The target is a Myb-like domain-containing protein from Bradyrhizobium.

Target sequence: MSANRFKSWTETEERLLVALHESGMDHRLIAIQMRRTEAGIDNRLAVITKRAKRAESVSPASLDSPSPAVRG

Starting antibody Fv, with heavy (H:) and light (L:) chains each numbered sequentially: VH: QVQLQQSGAELARPGASVKLSCKASGYTSTYQTMNWVKQRTGQGLEWIGEIFSNVGFAYYNEKFKGKATLTADKSSSTAYMQLSSLTSEDSAVYFCTRTRIVDLDENITIEYWGQGTLVTVSA VL: QAVVTQESALTTSPGETVTLTCRSSTGAITEDTDRNWVQEKPDHLFTGLIGGTSNRFPGVPARFSGSLIGDKAALTITGAQTEDEAIYFCALWYDLQWVFGGGTKLTVL

All structures and effects described here come from computation, and none has been measured experimentally.

The first candidate, H:Phe52Leu in CDR-H2, is a better predicted binder than the starting design. The phenyl ring lies against target Leu16, Leu20 and Gln33, whereas the smaller leucine settles on Ala19 and Leu20. H:Glu50 gains a hydrogen bond to Gln33 and H:Asn54 one to the Ser23 backbone, while H:Phe57 and H:Tyr59 leave Thr12. A reseating of the loop may therefore explain the gain. This candidate becomes the incumbent, the design on which further edits are made and against which they are judged.

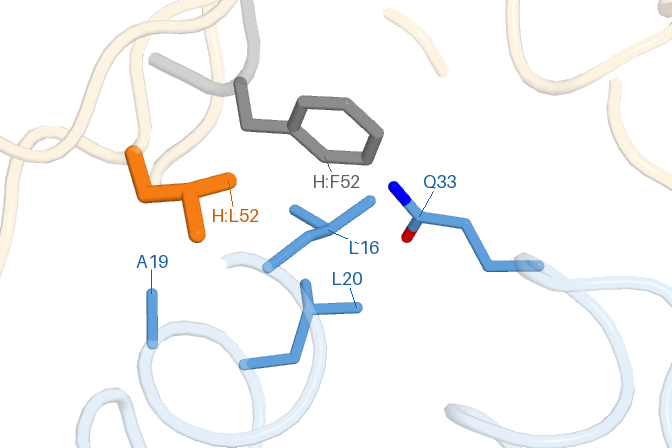
H:Phe52Leu near target Leu16, Ala19, Leu20 and Gln33, with the old side chain in gray, the new one in orange and target residues in blue. Only one of the repeated predictions is pictured each time, with dashes for its possible hydrogen bonds; some don't hold up in repeat predictions, and the text doesn't count them.

Combining H:Val55Ile with H:Phe57Tyr is predicted to be strongly deleterious. In the incumbent, these CDR-H2 residues lie along a target helix, the valine by Glu22 and Ser23 and the phenylalanine over Arg15, Leu16 and Ala19. The candidate cannot be placed reliably on the target, so its contacts are unknown. The extra carbon or the extra hydroxyl might crowd a close fit, but their effects cannot be separated.

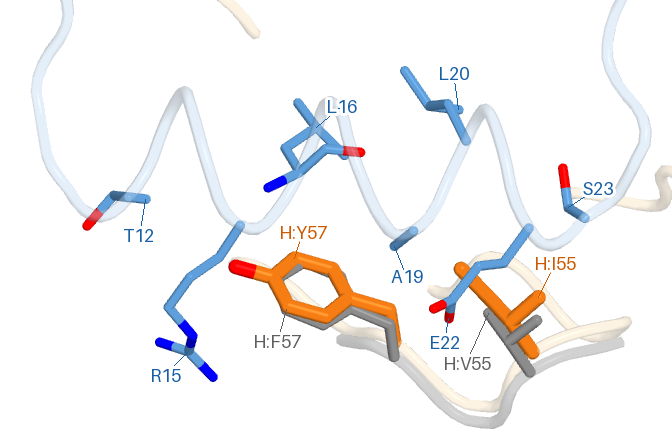
H:Val55Ile and H:Phe57Tyr laid onto the earlier pose, along the target stretch from Thr12 to Ser23.

H:Ser53Pro is computed to be unfavorable. Neither residue at this CDR-H2 position keeps a steady hold on the target. Elsewhere, H:Leu52 reaches Leu16, but H:Val55 loses Glu22 and H:Ile101 loses Met25. Proline restricts the backbone and has no amide hydrogen, so it may disturb the way the loop presents its neighbors.

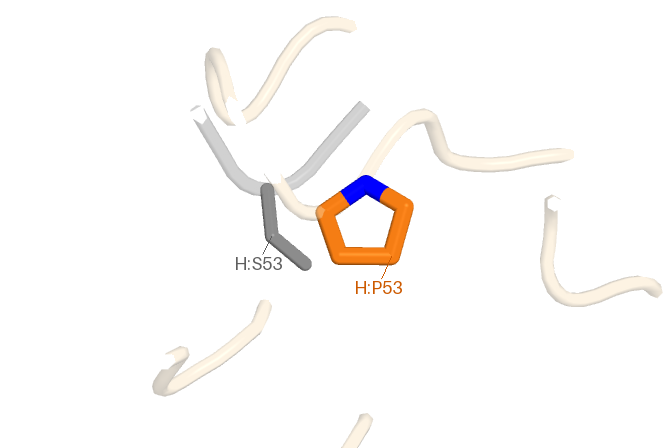
H:Ser53Pro, with no target residue near enough to be drawn.

With H:Ile108Thr in CDR-H3, the design is a poorer predicted binder. Isoleucine rests against Ile32 and Gln33 on a second target helix, while threonine gives up both and only grazes Arg35. The H:Asn54 hydrogen bond to Ser23 also disappears, and new contacts from H:Leu52 to Leu16 and L:Trp93 to Arg35 do not compensate. A smaller, more polar side chain probably covers this largely nonpolar spot less well.

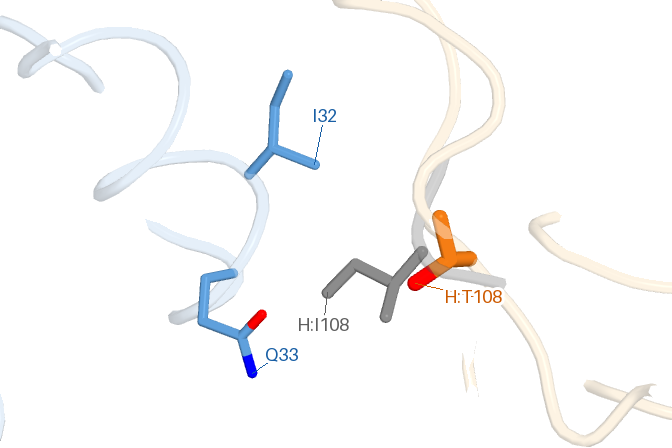
H:Ile108Thr beside target Ile32 and Gln33.

In CDR-H1, H:Thr30Pro is predicted to be deleterious. The position has no lasting target contact before or after the edit, yet H:Asn54 in the adjacent loop loses its contact and hydrogen bond with Ser23. The cost is presumably indirect, perhaps through a change in loop shape. The incumbent still carries only H:Phe52Leu.

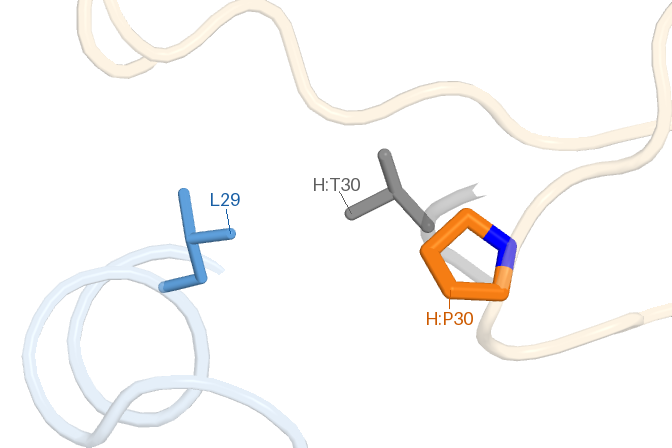
H:Thr30Pro with target Leu29 nearby.

The pair H:Tyr31Asp and H:Ile101Val gives a poorer predicted binder. The CDR-H1 tyrosine covers target Met25 and Leu29, and aspartate holds neither. In CDR-H3, isoleucine spans Met25, Leu29 and Ile32, whereas valine meets Ile32 and Gln33. L:Asp95 also comes close to the like-charged Glu13. Uncovering the hydrophobic patch at Met25 and Leu29 is a plausible cause, and both edits take part in it.

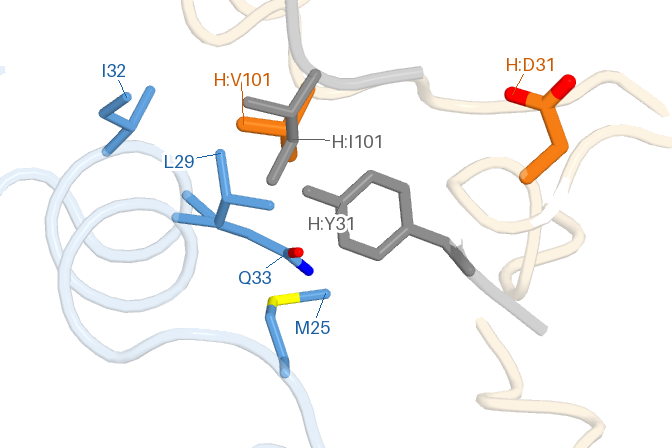
H:Tyr31Asp and H:Ile101Val around target Met25, Leu29, Ile32 and Gln33.

Two CDR-H3 edits together, H:Glu106Lys and H:Ile110Phe, are computed to be favorable. The glutamate lies against target Ile32 and makes a backbone hydrogen bond with Arg35, while the lysine only brushes Ile32. Position 110 has no steady target contact with either side chain. The pose shifts, bringing H:Leu52 from Ala19 and Leu20 over to Gln33, H:Val55 onto Leu20 and H:Phe57 back onto Thr12, and breaking the hydrogen bond from H:Glu50 to Gln33. The edited residues' own contacts do not explain the gain, and neither edit can be credited alone. Both pass into the new incumbent.

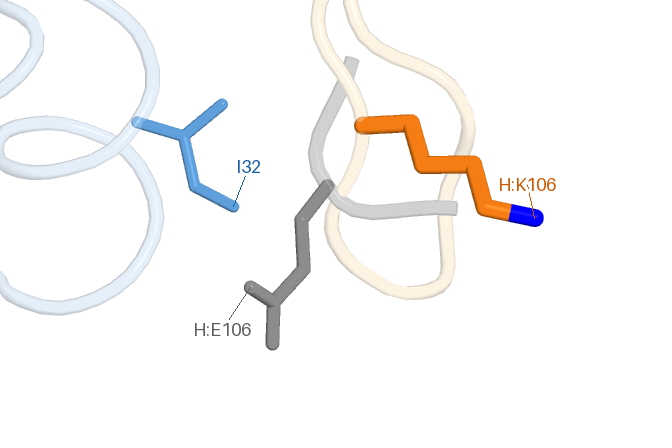
H:Glu106Lys next to target Ile32.

H:Leu52Tyr is predicted to be beneficial. In the shifted pose, leucine reaches only target Gln33, while tyrosine spans Gln33 and Leu16. H:Glu50 forms a salt bridge with Arg35, H:Tyr59 settles against Thr12 and Glu13, and L:Asp95 is no longer close to the charge of Glu13. These changes appear to outweigh the loss of the H:Ile101 contact with Gln33 and the H:Thr109 hydrogen bond to Arg35. Since leucine earlier improved on phenylalanine, a ring alone is an unlikely explanation, and the hydroxyl or the altered pose may matter. Tyrosine joins the incumbent.

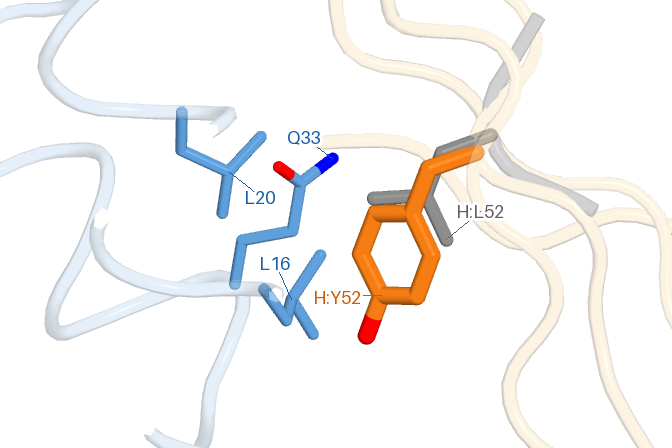
H:Leu52Tyr among target Leu16, Leu20 and Gln33.

The candidate carrying H:Phe57Glu is a poorer predicted binder. Phenylalanine lies across target Thr12, Arg15 and Leu16. Glutamate forms a salt bridge with Arg15 but lets go of the other residues. A charge pair that is probably exposed to water seems to be worth less here than a ring covering the helix surface.

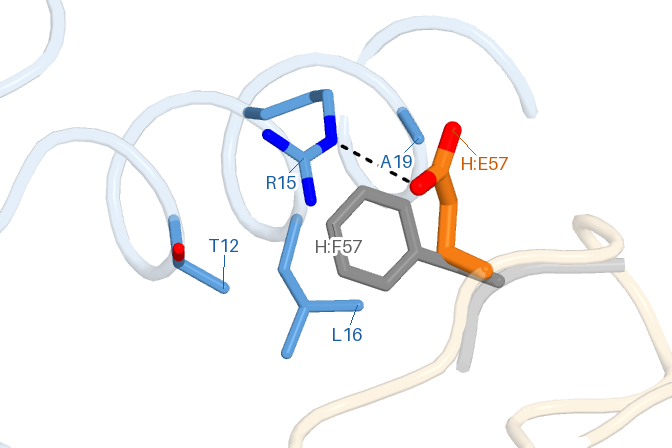
H:Phe57Glu facing target Thr12, Arg15, Leu16 and Ala19.

L:Asp34Glu, in CDR-L1, is predicted to be neutral. Aspartate already touches target Arg35, and the longer glutamate adds a salt bridge to it. Arg35 is paired with H:Glu50 in the incumbent, so another acid may add little, especially given the cost of ordering a more flexible side chain. The aspartate stays.

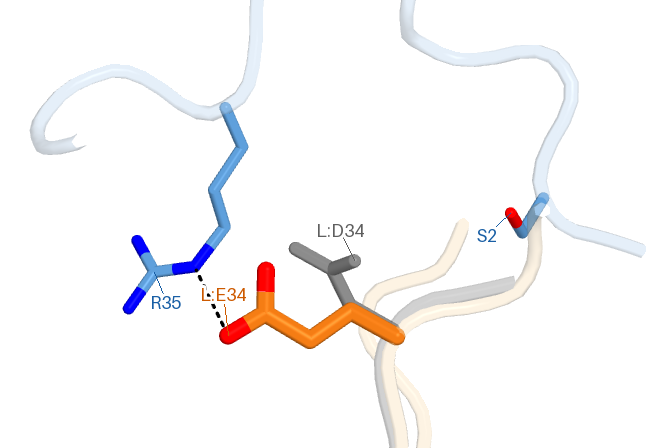
L:Asp34Glu near target Ser2 and Arg35.

H:Phe57Ile is computed to be unfavorable. Isoleucine retains target Leu16 but loses the ring's contacts with Thr12 and Arg15, and L:Asp34 parts from Arg35. Hydrophobicity alone is apparently insufficient. As with glutamate, the replacement covers only part of the surface that the flat phenyl ring spans.

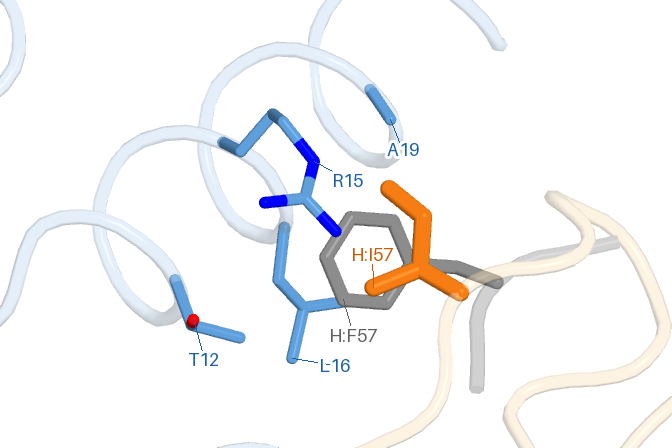
H:Phe57Ile alongside target Thr12, Arg15, Leu16 and Ala19.

Together, H:Phe57Trp and H:Ile101Val make a much poorer predicted binder. Tryptophan keeps target Arg15 and Leu16 but trades Thr12 for Ala19, and valine keeps Ile32 but trades Leu29 for Gln33. The larger ring may sit badly, or the shorter CDR-H3 side chain may leave Leu29 too exposed. Neither edit is tested alone, so the loss cannot be apportioned.

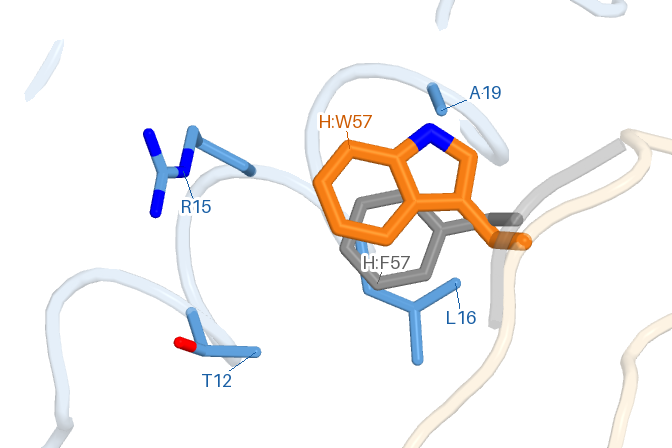
H:Phe57Trp against target Thr12, Arg15, Leu16 and Ala19.

Introducing H:Thr99Arg and H:Lys106Arg into CDR-H3 is predicted to be deleterious. Arginine at 99 hydrogen-bonds to target Gln33, where threonine has no steady partner, and arginine at 106 loses the lysine's faint touch on Ile32. The pose moves. H:Tyr52 reaches Leu20 and exchanges its packing against Gln33 for a hydrogen bond, while H:Tyr31 bonds to the Met25 backbone but leaves Leu29. The salt bridge between H:Glu50 and Arg35 breaks. The new hydrogen bonds seem not to repay the lost packing and charge pairing.

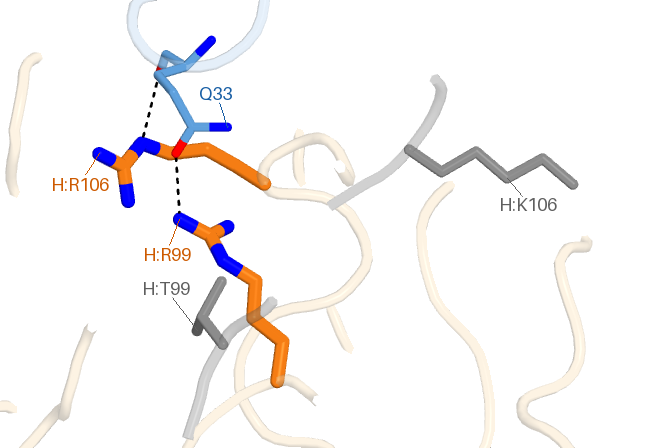
H:Thr99Arg and H:Lys106Arg near target Gln33, with the earlier binder laid onto the new pose.

H:Tyr31Glu with H:Leu104Arg is computed to be highly unfavorable. Glutamate abandons the tyrosine's place on target Met25 and Leu29, making a backbone hydrogen bond with Gln33 instead. In CDR-H3, arginine preserves the leucine's contact with Leu29 and adds a salt bridge to Asp26 and a backbone hydrogen bond with Arg28. H:Tyr59 loses Glu13. This is the second candidate in which an acid at position 31 accompanies a loss, which suggests that the hydrophobic patch needs its cover, although the arginine may also contribute.

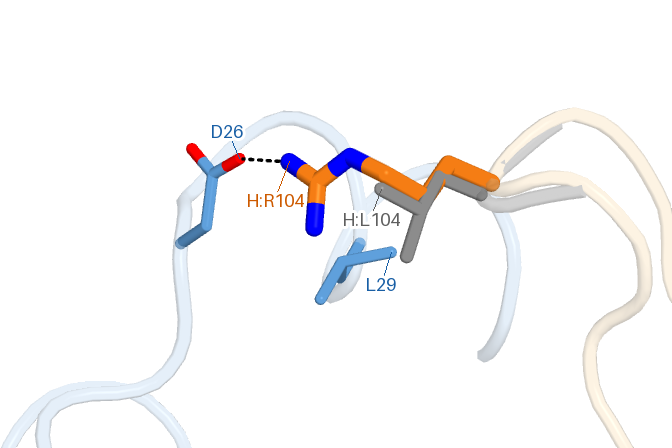
H:Leu104Arg by target Asp26 and Leu29.

The CDR-L3 edits L:Asp95Thr and L:Trp98Gln leave predicted binding about the same. Threonine gives up the aspartate's salt bridge with target Lys7, but hydrogen-bonds to Asn4 and touches Glu13. Glutamine only skims Arg35, which the tryptophan lies against. H:Glu50 loses its salt bridge and H:Tyr59 leaves Thr12 and Glu13, while H:Tyr52 gains Leu20, and H:Ile101 and H:Asn107 engage Gln33. Gains and losses appear to cancel, and the incumbent is retained.

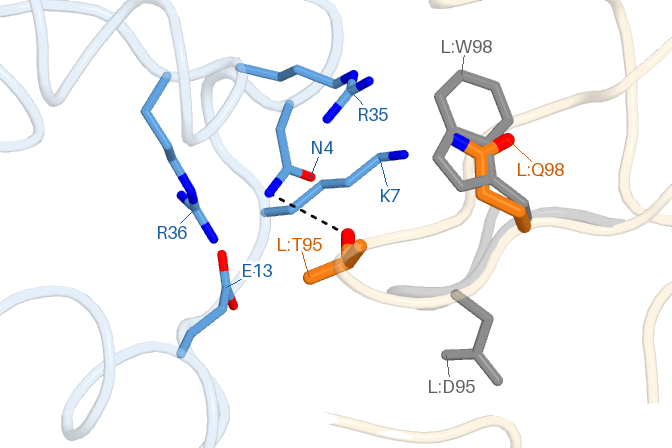
L:Asp95Thr and L:Trp98Gln near target Asn4, Lys7, Glu13, Arg35 and Arg36, with the earlier binder laid onto the new pose.

H:Lys106Thr is predicted to be neutral. Both side chains make only glancing contact with target Ile32, and elsewhere L:Asp34 loses its contact with Arg35. A positive charge thus seems unnecessary here, which argues against that charge being the source of the earlier gain from H:Glu106Lys with H:Ile110Phe. Lysine remains in the incumbent.

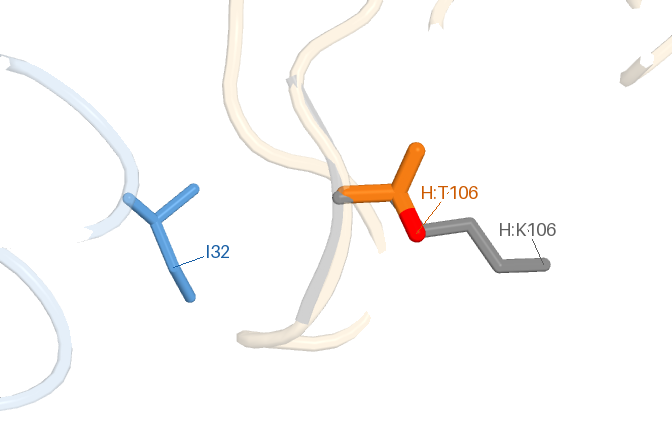
H:Lys106Thr beside target Ile32.

Pairing H:Tyr52Met with L:Asp32Asn is predicted to be strongly deleterious. Methionine touches target Leu16 and Gln33, just as tyrosine does, and the CDR-L1 asparagine loses only a marginal contact with Ala3. H:Tyr59 leaves Glu13 and gains Leu16. These small changes do not account for so large a drop. A flexible methionine may fill the site less firmly than tyrosine, but the light-chain edit cannot be excluded.

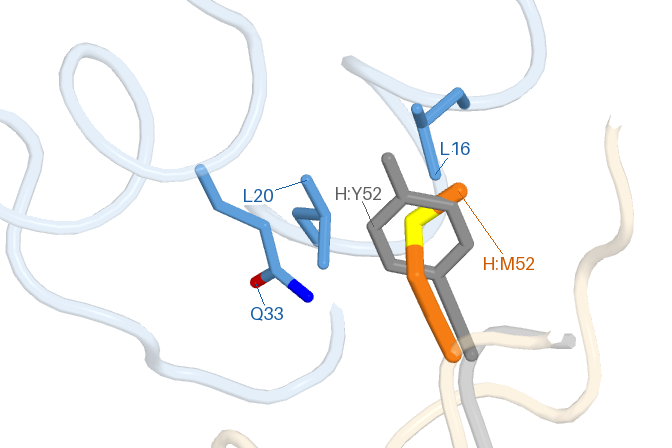
H:Tyr52Met among target Leu16, Leu20 and Gln33.

The best design overall carries H:Phe52Tyr, reached by way of leucine, together with H:Glu106Lys and H:Ile110Phe. It is a far better predicted binder than the starting design, and its modelled interface is of moderate confidence.

Final sequence: VH: QVQLQQSGAELARPGASVKLSCKASGYTSTYQTMNWVKQRTGQGLEWIGEIYSNVGFAYYNEKFKGKATLTADKSSSTAYMQLSSLTSEDSAVYFCTRTRIVDLDKNITFEYWGQGTLVTVSA VL: QAVVTQESALTTSPGETVTLTCRSSTGAITEDTDRNWVQEKPDHLFTGLIGGTSNRFPGVPARFSGSLIGDKAALTITGAQTEDEAIYFCALWYDLQWVFGGGTKLTVL

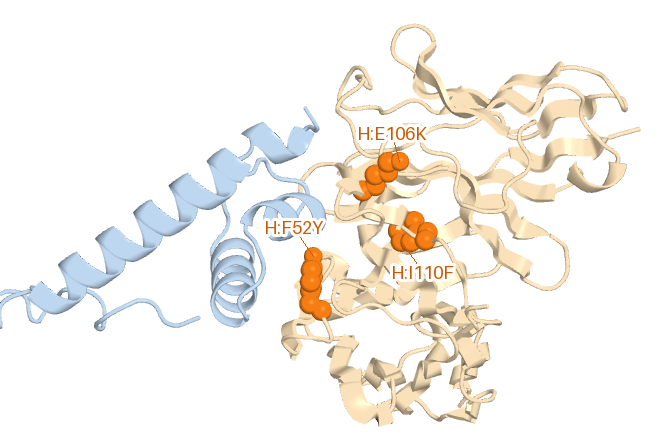
The final complex, with the target in pale blue, the binder in pale orange and the side chains that differ from the start as orange spheres.

The predictions favor a binder that covers the nonpolar surfaces of two target helices with closely fitting side chains. On the first, they favor phenylalanine at H:57 over Thr12, Arg15 and Leu16, where both glutamate and isoleucine do worse, flanked by H:Val55 on Ala19 and Leu20 and H:Tyr59 on Thr12 and Glu13. Tyrosine at H:52 links Leu16 to Gln33 on the second helix. Around Met25, Leu29 and Ile32, the favored design keeps an aromatic H:Tyr31 and the aliphatic H:Ile101 and H:Leu104, though these positions are only varied in combinations. Isoleucine is preferred to threonine at H:108.

Acids meet the target's basic residues, with H:Glu50 paired to Arg35, H:Asp105 to Arg28 and L:Asp95 to Lys7, while L:Trp93 and L:Trp98 lie against Arg35. There is some latitude here, since the edits at L:34, at L:95 and L:98 together, and from lysine to threonine at H:106 have little predicted effect.

The predictions argue against proline at H:30 or H:53, against combinations that put an acid at H:31, shorten H:101 or enlarge H:57, and against giving up hydrophobic cover for an extra salt bridge or hydrogen bond.